User: The target is a transposase-family protein from Micrococcales, perhaps only one domain of it, and the starting binder is an 89-residue minibinder. Here are both sequences.
Target: MPDATRCAAARPRSAVYCDRCDLLVGLDGLRVAGVERRGDGVLVIDAESPPGPVGCPECGVVAESAGRKVLVLTDAPMGGTPVRVRWRKRRWRCRQDGCGVRSFTEQNPAVAAANKALTARAVAWAVAQMRRETWIVSD
Starting binder: NLEEEIKKHVKEALEKLKKGKSRAAMRIITDKLRVFAYLFKKGDNIQVVLTIKDLKKGTYANASFTISKKGAEPELIKKILKYVKQVLQ

Modelled complex:
Amino acid sequence: MPDATRCAAARPRSAVYCDRCDLLVGLDGLRVAGVERRGDGVLVIDAESPPGPVGCPECGVVAESAGRKVLVLTDAPMGGTPVRVRWRKRRWRCRQDGCGVRSFTEQNPAVAAANKALTARAVAWAVAQMRRETWIVSD
Amino acid sequence: NLEEEIKKHVKEALEKLKKGKSRAAMRIITDKLRVFAYLFKKGDNIQVVLTIKDLKKGTYANASFTISKKGAEPELIKKILKYVKQVLQ
């Protein structure tokens, strides 16, 4: 078994998490690491997965940390305020011989589908808005 | 089927921890789905590392969570099924 205590999330300076922020923001599977209001009024939420090991999606063997990738997502508005989520996604390397996956980025479809610029709930919000206006919905 | 396989594998993995092992793993591999879970004993709790992949769509999810050893079986089954549903949708 690989040593889980040596994953990328175990940094010398970890983000300060807040249970209330996690609850209020409600991004399933992510922890809120920061909240700021930009000068233009947009609310920016910094979020990341909890620290811990990750298994390769192909072979299941616990993977090695390979850095981070920031994905910026548009989220549903909060009280009419535009929201952006900066998701510090973990990247991983699979070292298992014969595995077809060399590297991969963490995924959480409940937050956002792969290769999308909107959170899953932002998509749901947008669809709901179009239905309230009784128009033919076009995404 | 899948739910029964998950229940079976969860029971087996938790039994290994009850017998004194510090860690256990479960693997469910079908033509449509892969479910990998690693369980680590942490005092009165169990840390779970879960990876689930929909083989048709290529969609996958990574989750890590902690459950209490008391009532672990139904809680673990419930959480795995939740993430499977999210991946398959």
What is this protein, and where does the binder sit?

Reply: Transposases are enzymes that move DNA segments within genomes. On this one, the modelled site is mostly loop: D28, the run from G52 to C59, and Q107 to A110. Short strand pieces add G60, V62, F104 and T105. Prolines P53, P57 and P109 offer greasy surface, E58 and D28 carry negative charge, and exposed backbone offers hydrogen bonds.

The starting binder meets it mainly with its strands. R27, R34, F36 and Y38 work around target E58 to V62. V49, T51 and K53 cover P53 to E58, and Y60, A61 and N62 reach V54, P57 and the stretch from F104 to P109. From helix 2, K82 forms a salt bridge with D28. Both the structures and the effects on binding come from computation; nothing here is measured.

User: Start with binder N62 on strand 4. It packs on target V54, its side chain hydrogen-bonds to the backbone of Q107, and the two backbones also pair. What does the edit N62->A do?

Reply: It brings a large predicted loss, so the starting design remains the incumbent. A62 keeps the backbone pairing with Q107 and packs on F104, but the side-chain hydrogen bond and the V54 packing are gone. New contacts from A63, K79 and Y83 don't make up for that. Alanine has no polar group to offer here, which is the likely problem.

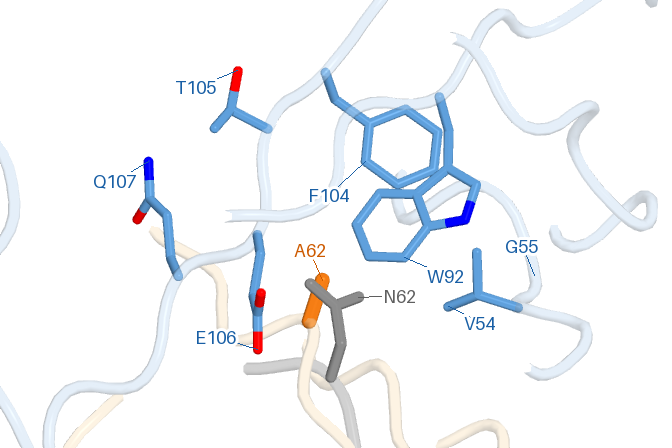
N62->A, with the old side chain in gray, the new one in orange and target residues including V54, G55, F104 and Q107 in blue. Dashes in these pictures mark polar contacts in a single prediction; only those that persist from model to model count as bonds in the text.

User: Next is T51 on strand 3, which packs on target G55 and P57 and hydrogen-bonds to the backbone of G55. How does T51->M fare?

Reply: Predicted affinity decreases, and the incumbent stands. M51 still packs on P57 but no longer touches G55. R34 and Y38 pick up contacts nearby, while F36, V49 and N62 each lose one. Methionine is bulkier and has no hydroxyl, so the lost hydrogen bond probably matters.

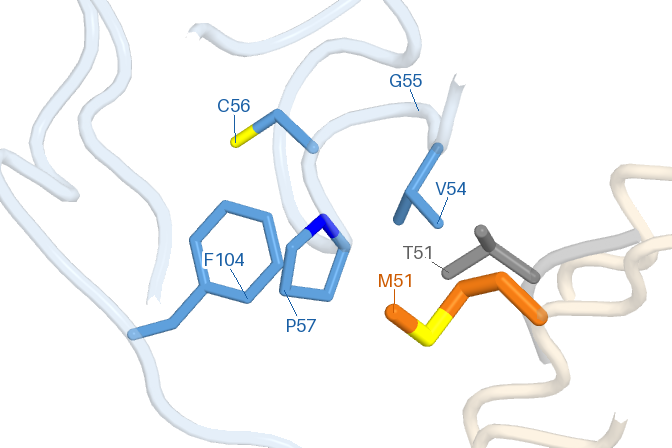
T51->M near target V54, G55, C56, P57 and F104.

User: Now a variant with two edits, F40->L and A61->I. F40, on strand 2, makes only slight contact with target P53; A61, on strand 4, packs on P109. What happens?

Reply: The modelled interaction gets weaker, and neither edit is kept. L40 has no steady contact with the target. I61 reaches N108 as well as P109, yet N62 loses its side-chain hydrogen bond to the Q107 backbone. That loss may contribute, but with both edits made together, neither can be singled out.

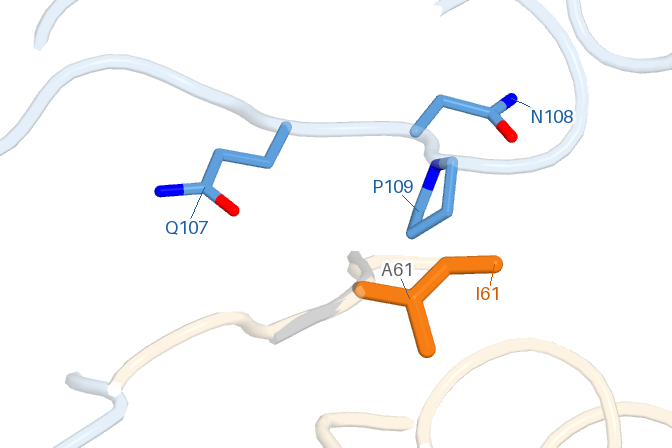
A61->I, one of the two edits, near target Q107, N108 and P109.

User: Y38 on strand 2 packs on target G60 and V62 and hydrogen-bonds to the backbone of G60. What about Y38->R?

Reply: This is a predicted loss, so Y38 stays in the incumbent. R38 only grazes G60 and V62, and the hydrogen bond disappears. A long, charged side chain seems a poor replacement for one that both packs and hydrogen-bonds here.

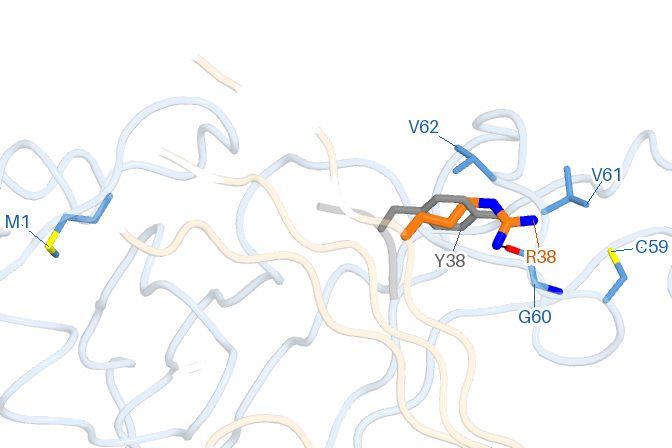
Y38->R beside target C59, G60, V61 and V62.

User: F36 is also on strand 2, packing across target E58, C59 and G60. What does F36->L change?

Reply: Predicted affinity falls, and the edit is dropped. L36 packs on G60 alone, and T51 lets go of G55, although R34 gains a hydrogen bond to the backbone of P57. Leucine is smaller and lacks the aromatic ring, so it probably covers too little of this surface.

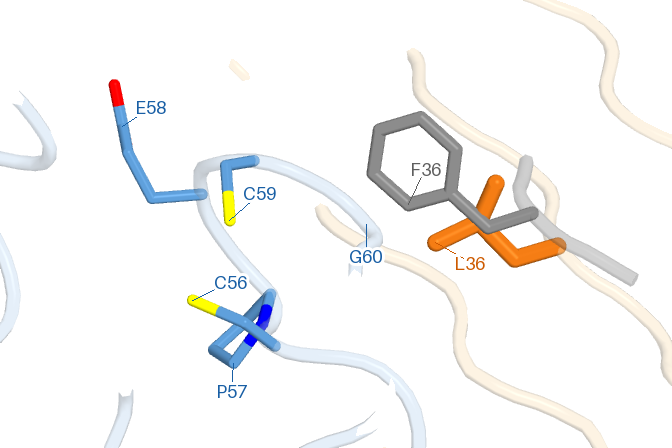
F36->L near target P57, E58, C59 and G60.

User: On strand 1, R27 hydrogen-bonds to the backbone of target C59. What if the edit is R27->S?

Reply: A large predicted loss follows, and the incumbent is unchanged. The model doesn't settle on a reliable way for this variant to bind, so S27 has no contacts worth reading. Serine is much shorter and uncharged, and may simply fail to replace arginine's reach.

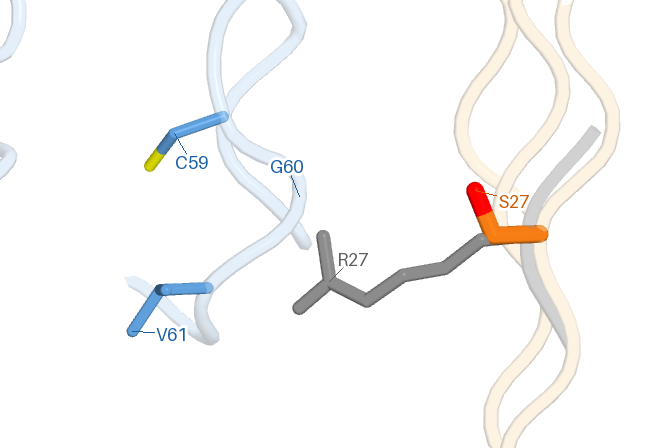
R27->S, laid onto the earlier design's pose, near target C59, G60 and V61.

User: K53 on strand 3 packs on target P57 and forms a salt bridge with E58. Could an aromatic side chain serve instead, as in K53->Y?

Reply: The predictions say no: the modelled interaction becomes much weaker, and K53 stays. Again the binding pose can't be trusted, so any new contacts are unknown. Tyrosine could in principle pack on a proline, but it doesn't bring the positive charge that pairs with E58, a plausible reason for the drop.

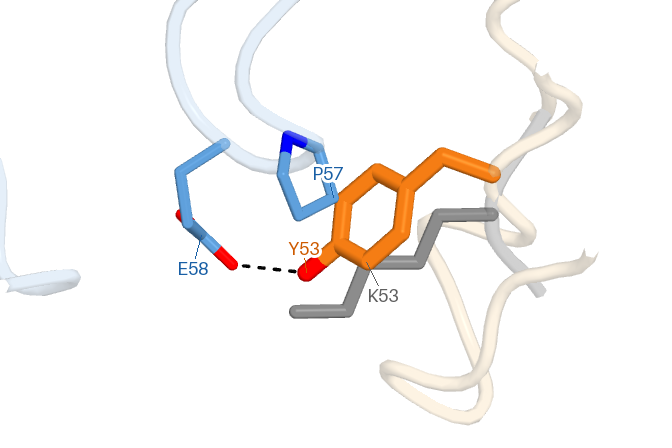
K53->Y near target P57 and E58.

User: R34 on strand 2 also meets E58, through a salt bridge and a hydrogen bond to that residue's backbone. What does R34->D do?

Reply: Predicted affinity drops sharply, and the edit is not carried forward. This variant, too, lacks a dependable modelled pose. Aspartate puts a negative charge where the target already has one, so repulsion from E58 is the likely trouble.

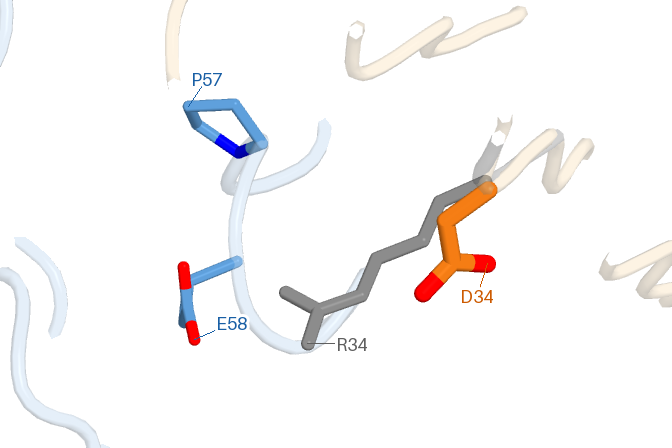
R34->D, laid onto the earlier design's pose, near target P57 and E58.

User: T59 on strand 4 has no steady contact with the target. Does the greasier T59->I help?

Reply: No, it gives a predicted loss, and the incumbent holds. I59 brushes Q107 and P109, while neighboring Y60 packs on T105 and gains a hydrogen bond from its own backbone to Q107. Those are additions, so the contacts don't explain the decline.

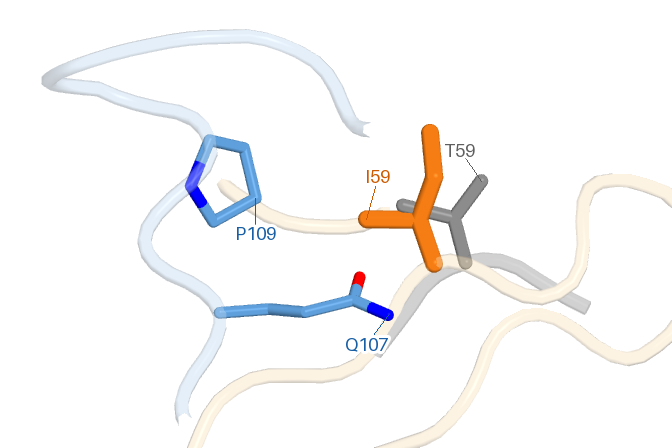
T59->I near target Q107 and P109.

User: Here is another double variant, R34->K with Y38->N. R34 has its salt bridge and backbone hydrogen bond at E58; Y38 packs on G60 and V62 and hydrogen-bonds to the G60 backbone. How does the pair do?

Reply: Predicted affinity increases, and this variant becomes the incumbent with both edits. K34 keeps both interactions with E58. N38 keeps the G60 hydrogen bond and the V62 packing but loses the packing on G60. Keeping the positive charge and the polar contact probably makes the swaps tolerable, but the contacts don't show where the gain comes from or how the two edits share it.

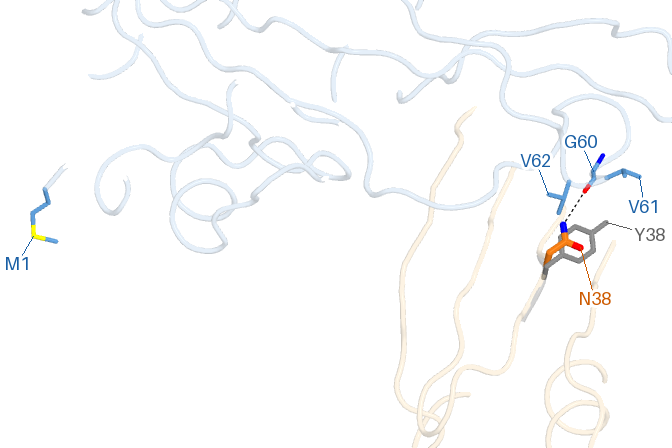
Y38->N, one of the two edits, near target G60, V61 and V62.

User: From that new incumbent, take Y60->P with Q86->N. Y60, on strand 4, packs on target P57 and Q107 and hydrogen-bonds to the backbone of T105. Q86, on helix 2, lightly touches D28, P109 and A110. What is the result?

Reply: A large predicted loss, so both edits are discarded. P60 still packs on P57 but loses Q107 and the T105 hydrogen bond. N86 only skims P109, and N62 loses its side-chain hydrogen bond to Q107. Proline lacks tyrosine's ring and hydroxyl, which may weigh heavily, though the edits aren't separated.

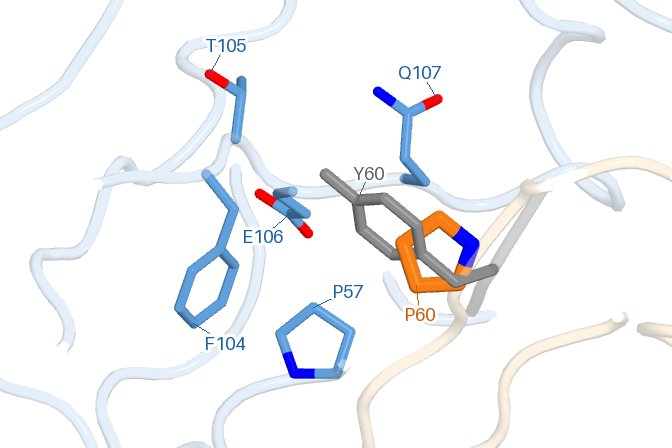
Y60->P, one of the two edits, near target P57, F104, T105 and Q107.

User: Back to N62. In the present incumbent it packs on target V54 and E106, its side chain hydrogen-bonds to the backbones of G55 and Q107, and its own backbone pairs with Q107's. What about N62->S?

Reply: This one is a predicted gain, and S62 joins the incumbent. S62 itself packs only on V54, fewer contacts than before. Nearby, however, T59 now packs on P109, and S64 packs on P53 and hydrogen-bonds to its backbone. Serine is small yet still polar, unlike the alanine tried earlier, which may be why it suits the spot.

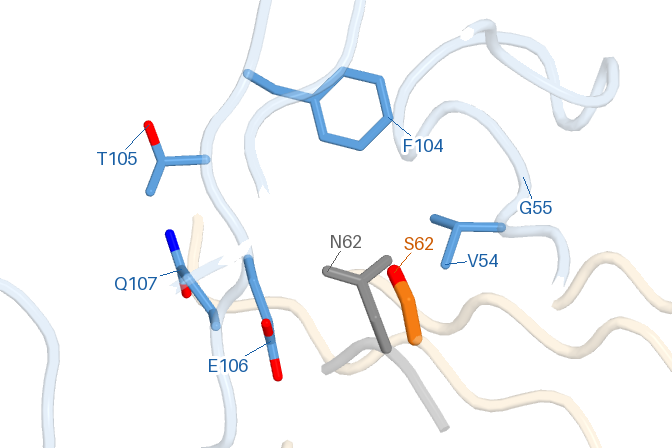
N62->S near target V54, G55, E106 and Q107.

User: A61 comes up again, this time alone. It packs on target P109. What does A61->F do to the updated incumbent?

Reply: The modelled interaction gets stronger, and F61 is carried forward. It packs on N108 as well as P109, while Q86 loses its packing on A110. A broad aromatic side chain probably suits this proline-containing loop. Still, I61 touched the same two residues in its losing double variant, so the contact list alone doesn't explain the difference.

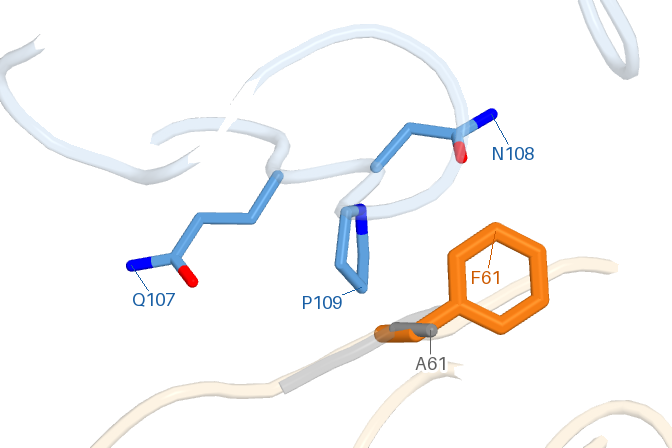
A61->F near target Q107, N108 and P109.

User: Y60 now packs on target P57, F104 and Q107, hydrogen-bonds to the T105 backbone through its side chain, and to Q107 through its own backbone. Can Y60->Q replace it?

Reply: Not according to the model, which predicts a large loss; Y60 stays in the incumbent. Q60 keeps P57, Q107 and the hydrogen bond from its own backbone, but loses F104 and the bond to T105. Q47 starts packing on P53, without rescuing the design. Glutamine is polar but not aromatic, so it likely can't do both of tyrosine's jobs.

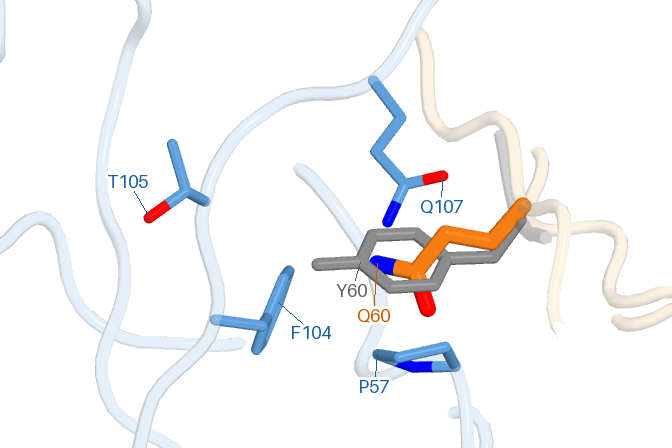
Y60->Q near target P57, F104, T105 and Q107.

User: Consider N1->S with Q86->L. N1 lies in a loop without steady target contact, and Q86 makes light contact with D28, P109 and A110. Does this variant change much?

Reply: Predicted affinity is essentially level, and the incumbent is kept. S1 remains uninvolved. L86 packs more firmly on P109 and A110, as a greasy side chain might, but that brings no visible benefit.

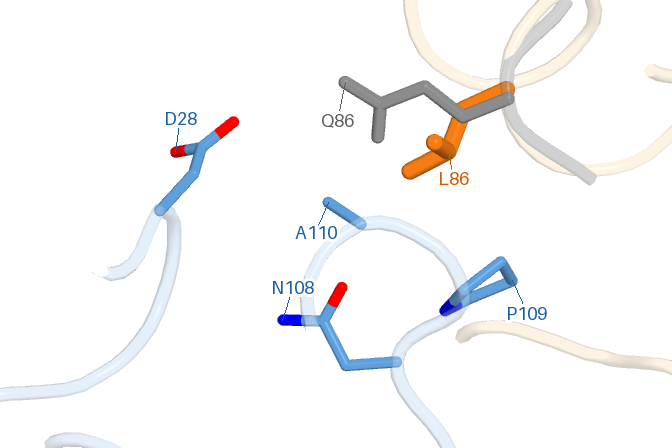
Q86->L, one of the two edits, near target D28, N108, P109 and A110.

User: V87, also on helix 2, lightly touches target P109. What does V87->N do?

Reply: It produces a predicted loss, and V87 is retained. N87 still only brushes P109, but T59 and F61 stop packing on that proline and K82 loses its salt bridge with D28. Q47 gains packing on P53. Putting a polar side chain in place of a greasy one may unsettle this edge of the interface.

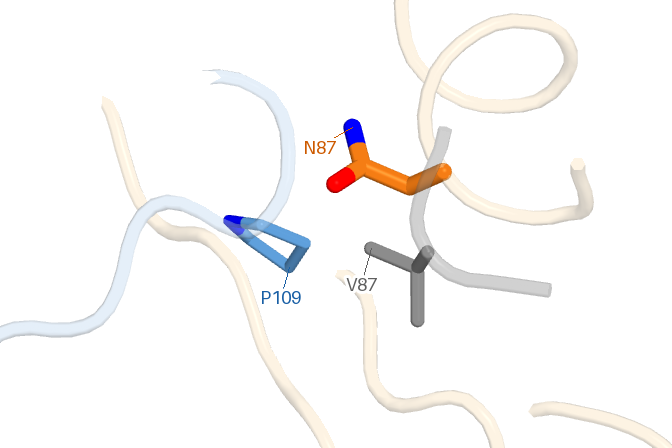
V87->N near target P109.

User: And K79 on helix 2, which has no steady target contact: what does K79->R do?

Reply: The prediction barely moves, so K79 stays in the incumbent. R79 has no steady contact either. The edit preserves the positive charge at a position away from the interface, so a flat result is unsurprising.

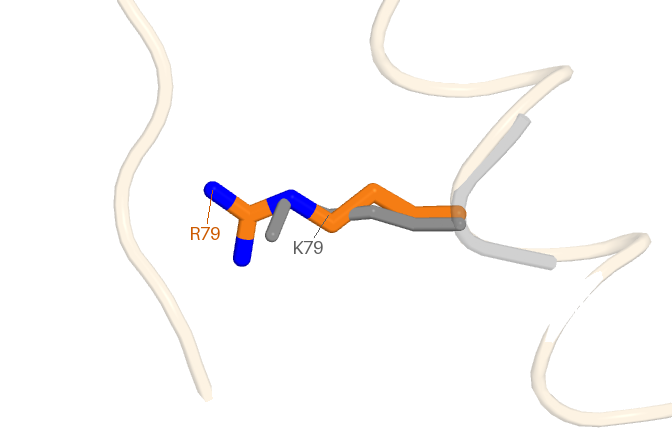
K79->R, with no target residue close enough to be drawn.

User: Which design is best overall, then?

Reply: It is the incumbent carrying R34->K, Y38->N, N62->S and A61->F. Its predicted affinity is far higher than the starting design's, and its modelled interface is confident.
Final binder: NLEEEIKKHVKEALEKLKKGKSRAAMRIITDKLKVFANLFKKGDNIQVVLTIKDLKKGTYFSASFTISKKGAEPELIKKILKYVKQVLQ

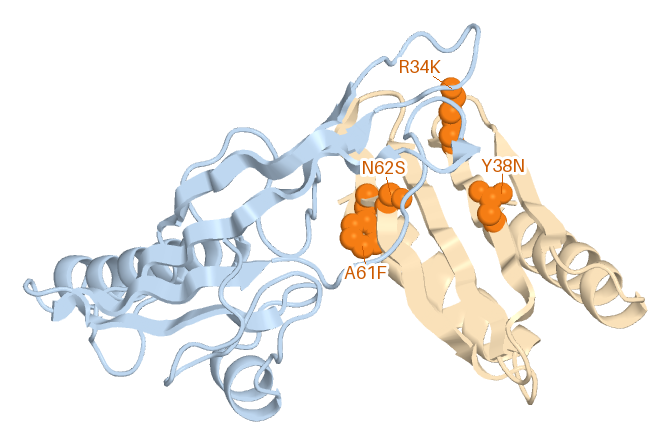
The whole final complex, with the target in pale blue, the binder in pale orange and the side chains that differ from the start as orange spheres.

User: What does this target want from a binder?

Reply: Around E58, the predictions favor positive charge. K53 and K34 both form salt bridges with it in the final model; Y53 and D34 were each heavily penalized. At position 34, lysine keeps arginine's contacts, though its share of the double variant's gain is unknown.

Next to that, F36 should stay aromatic to cover E58, C59 and G60. Position 38 seems to want a side chain that hydrogen-bonds to the G60 backbone: asparagine does so in a winning pair, while arginine loses the bond and fares worse. T51 is best left small and hydroxyl-bearing, beside G55 and P57.

Y60 looks central, combining packing on P57, F104 and Q107 with a hydrogen bond to T105. Glutamine loses badly there, as does proline, though proline came with a second edit. Position 62 favors a small polar side chain: serine gains and alanine loses, albeit in different incumbents. At 61, phenylalanine suits N108 and P109; isoleucine's poor showing is clouded by F40->L.

Some advice is less certain. Replacing R27 with serine was costly in the starting design, yet R27 has no listed contact in the final model. T59 is better left alone than made isoleucine, for reasons the contacts don't reveal. On helix 2, V87 is better greasy than polar, while K79->R, and Q86->L together with N1->S, change little. V49, packing on P53 and V54, and K82, paired with D28, were never varied, so keeping them is simply the cautious choice.

Above all, the predictions warn against negative charge facing E58, and against giving up side-chain hydrogen bonds to the target's backbone for bulk alone.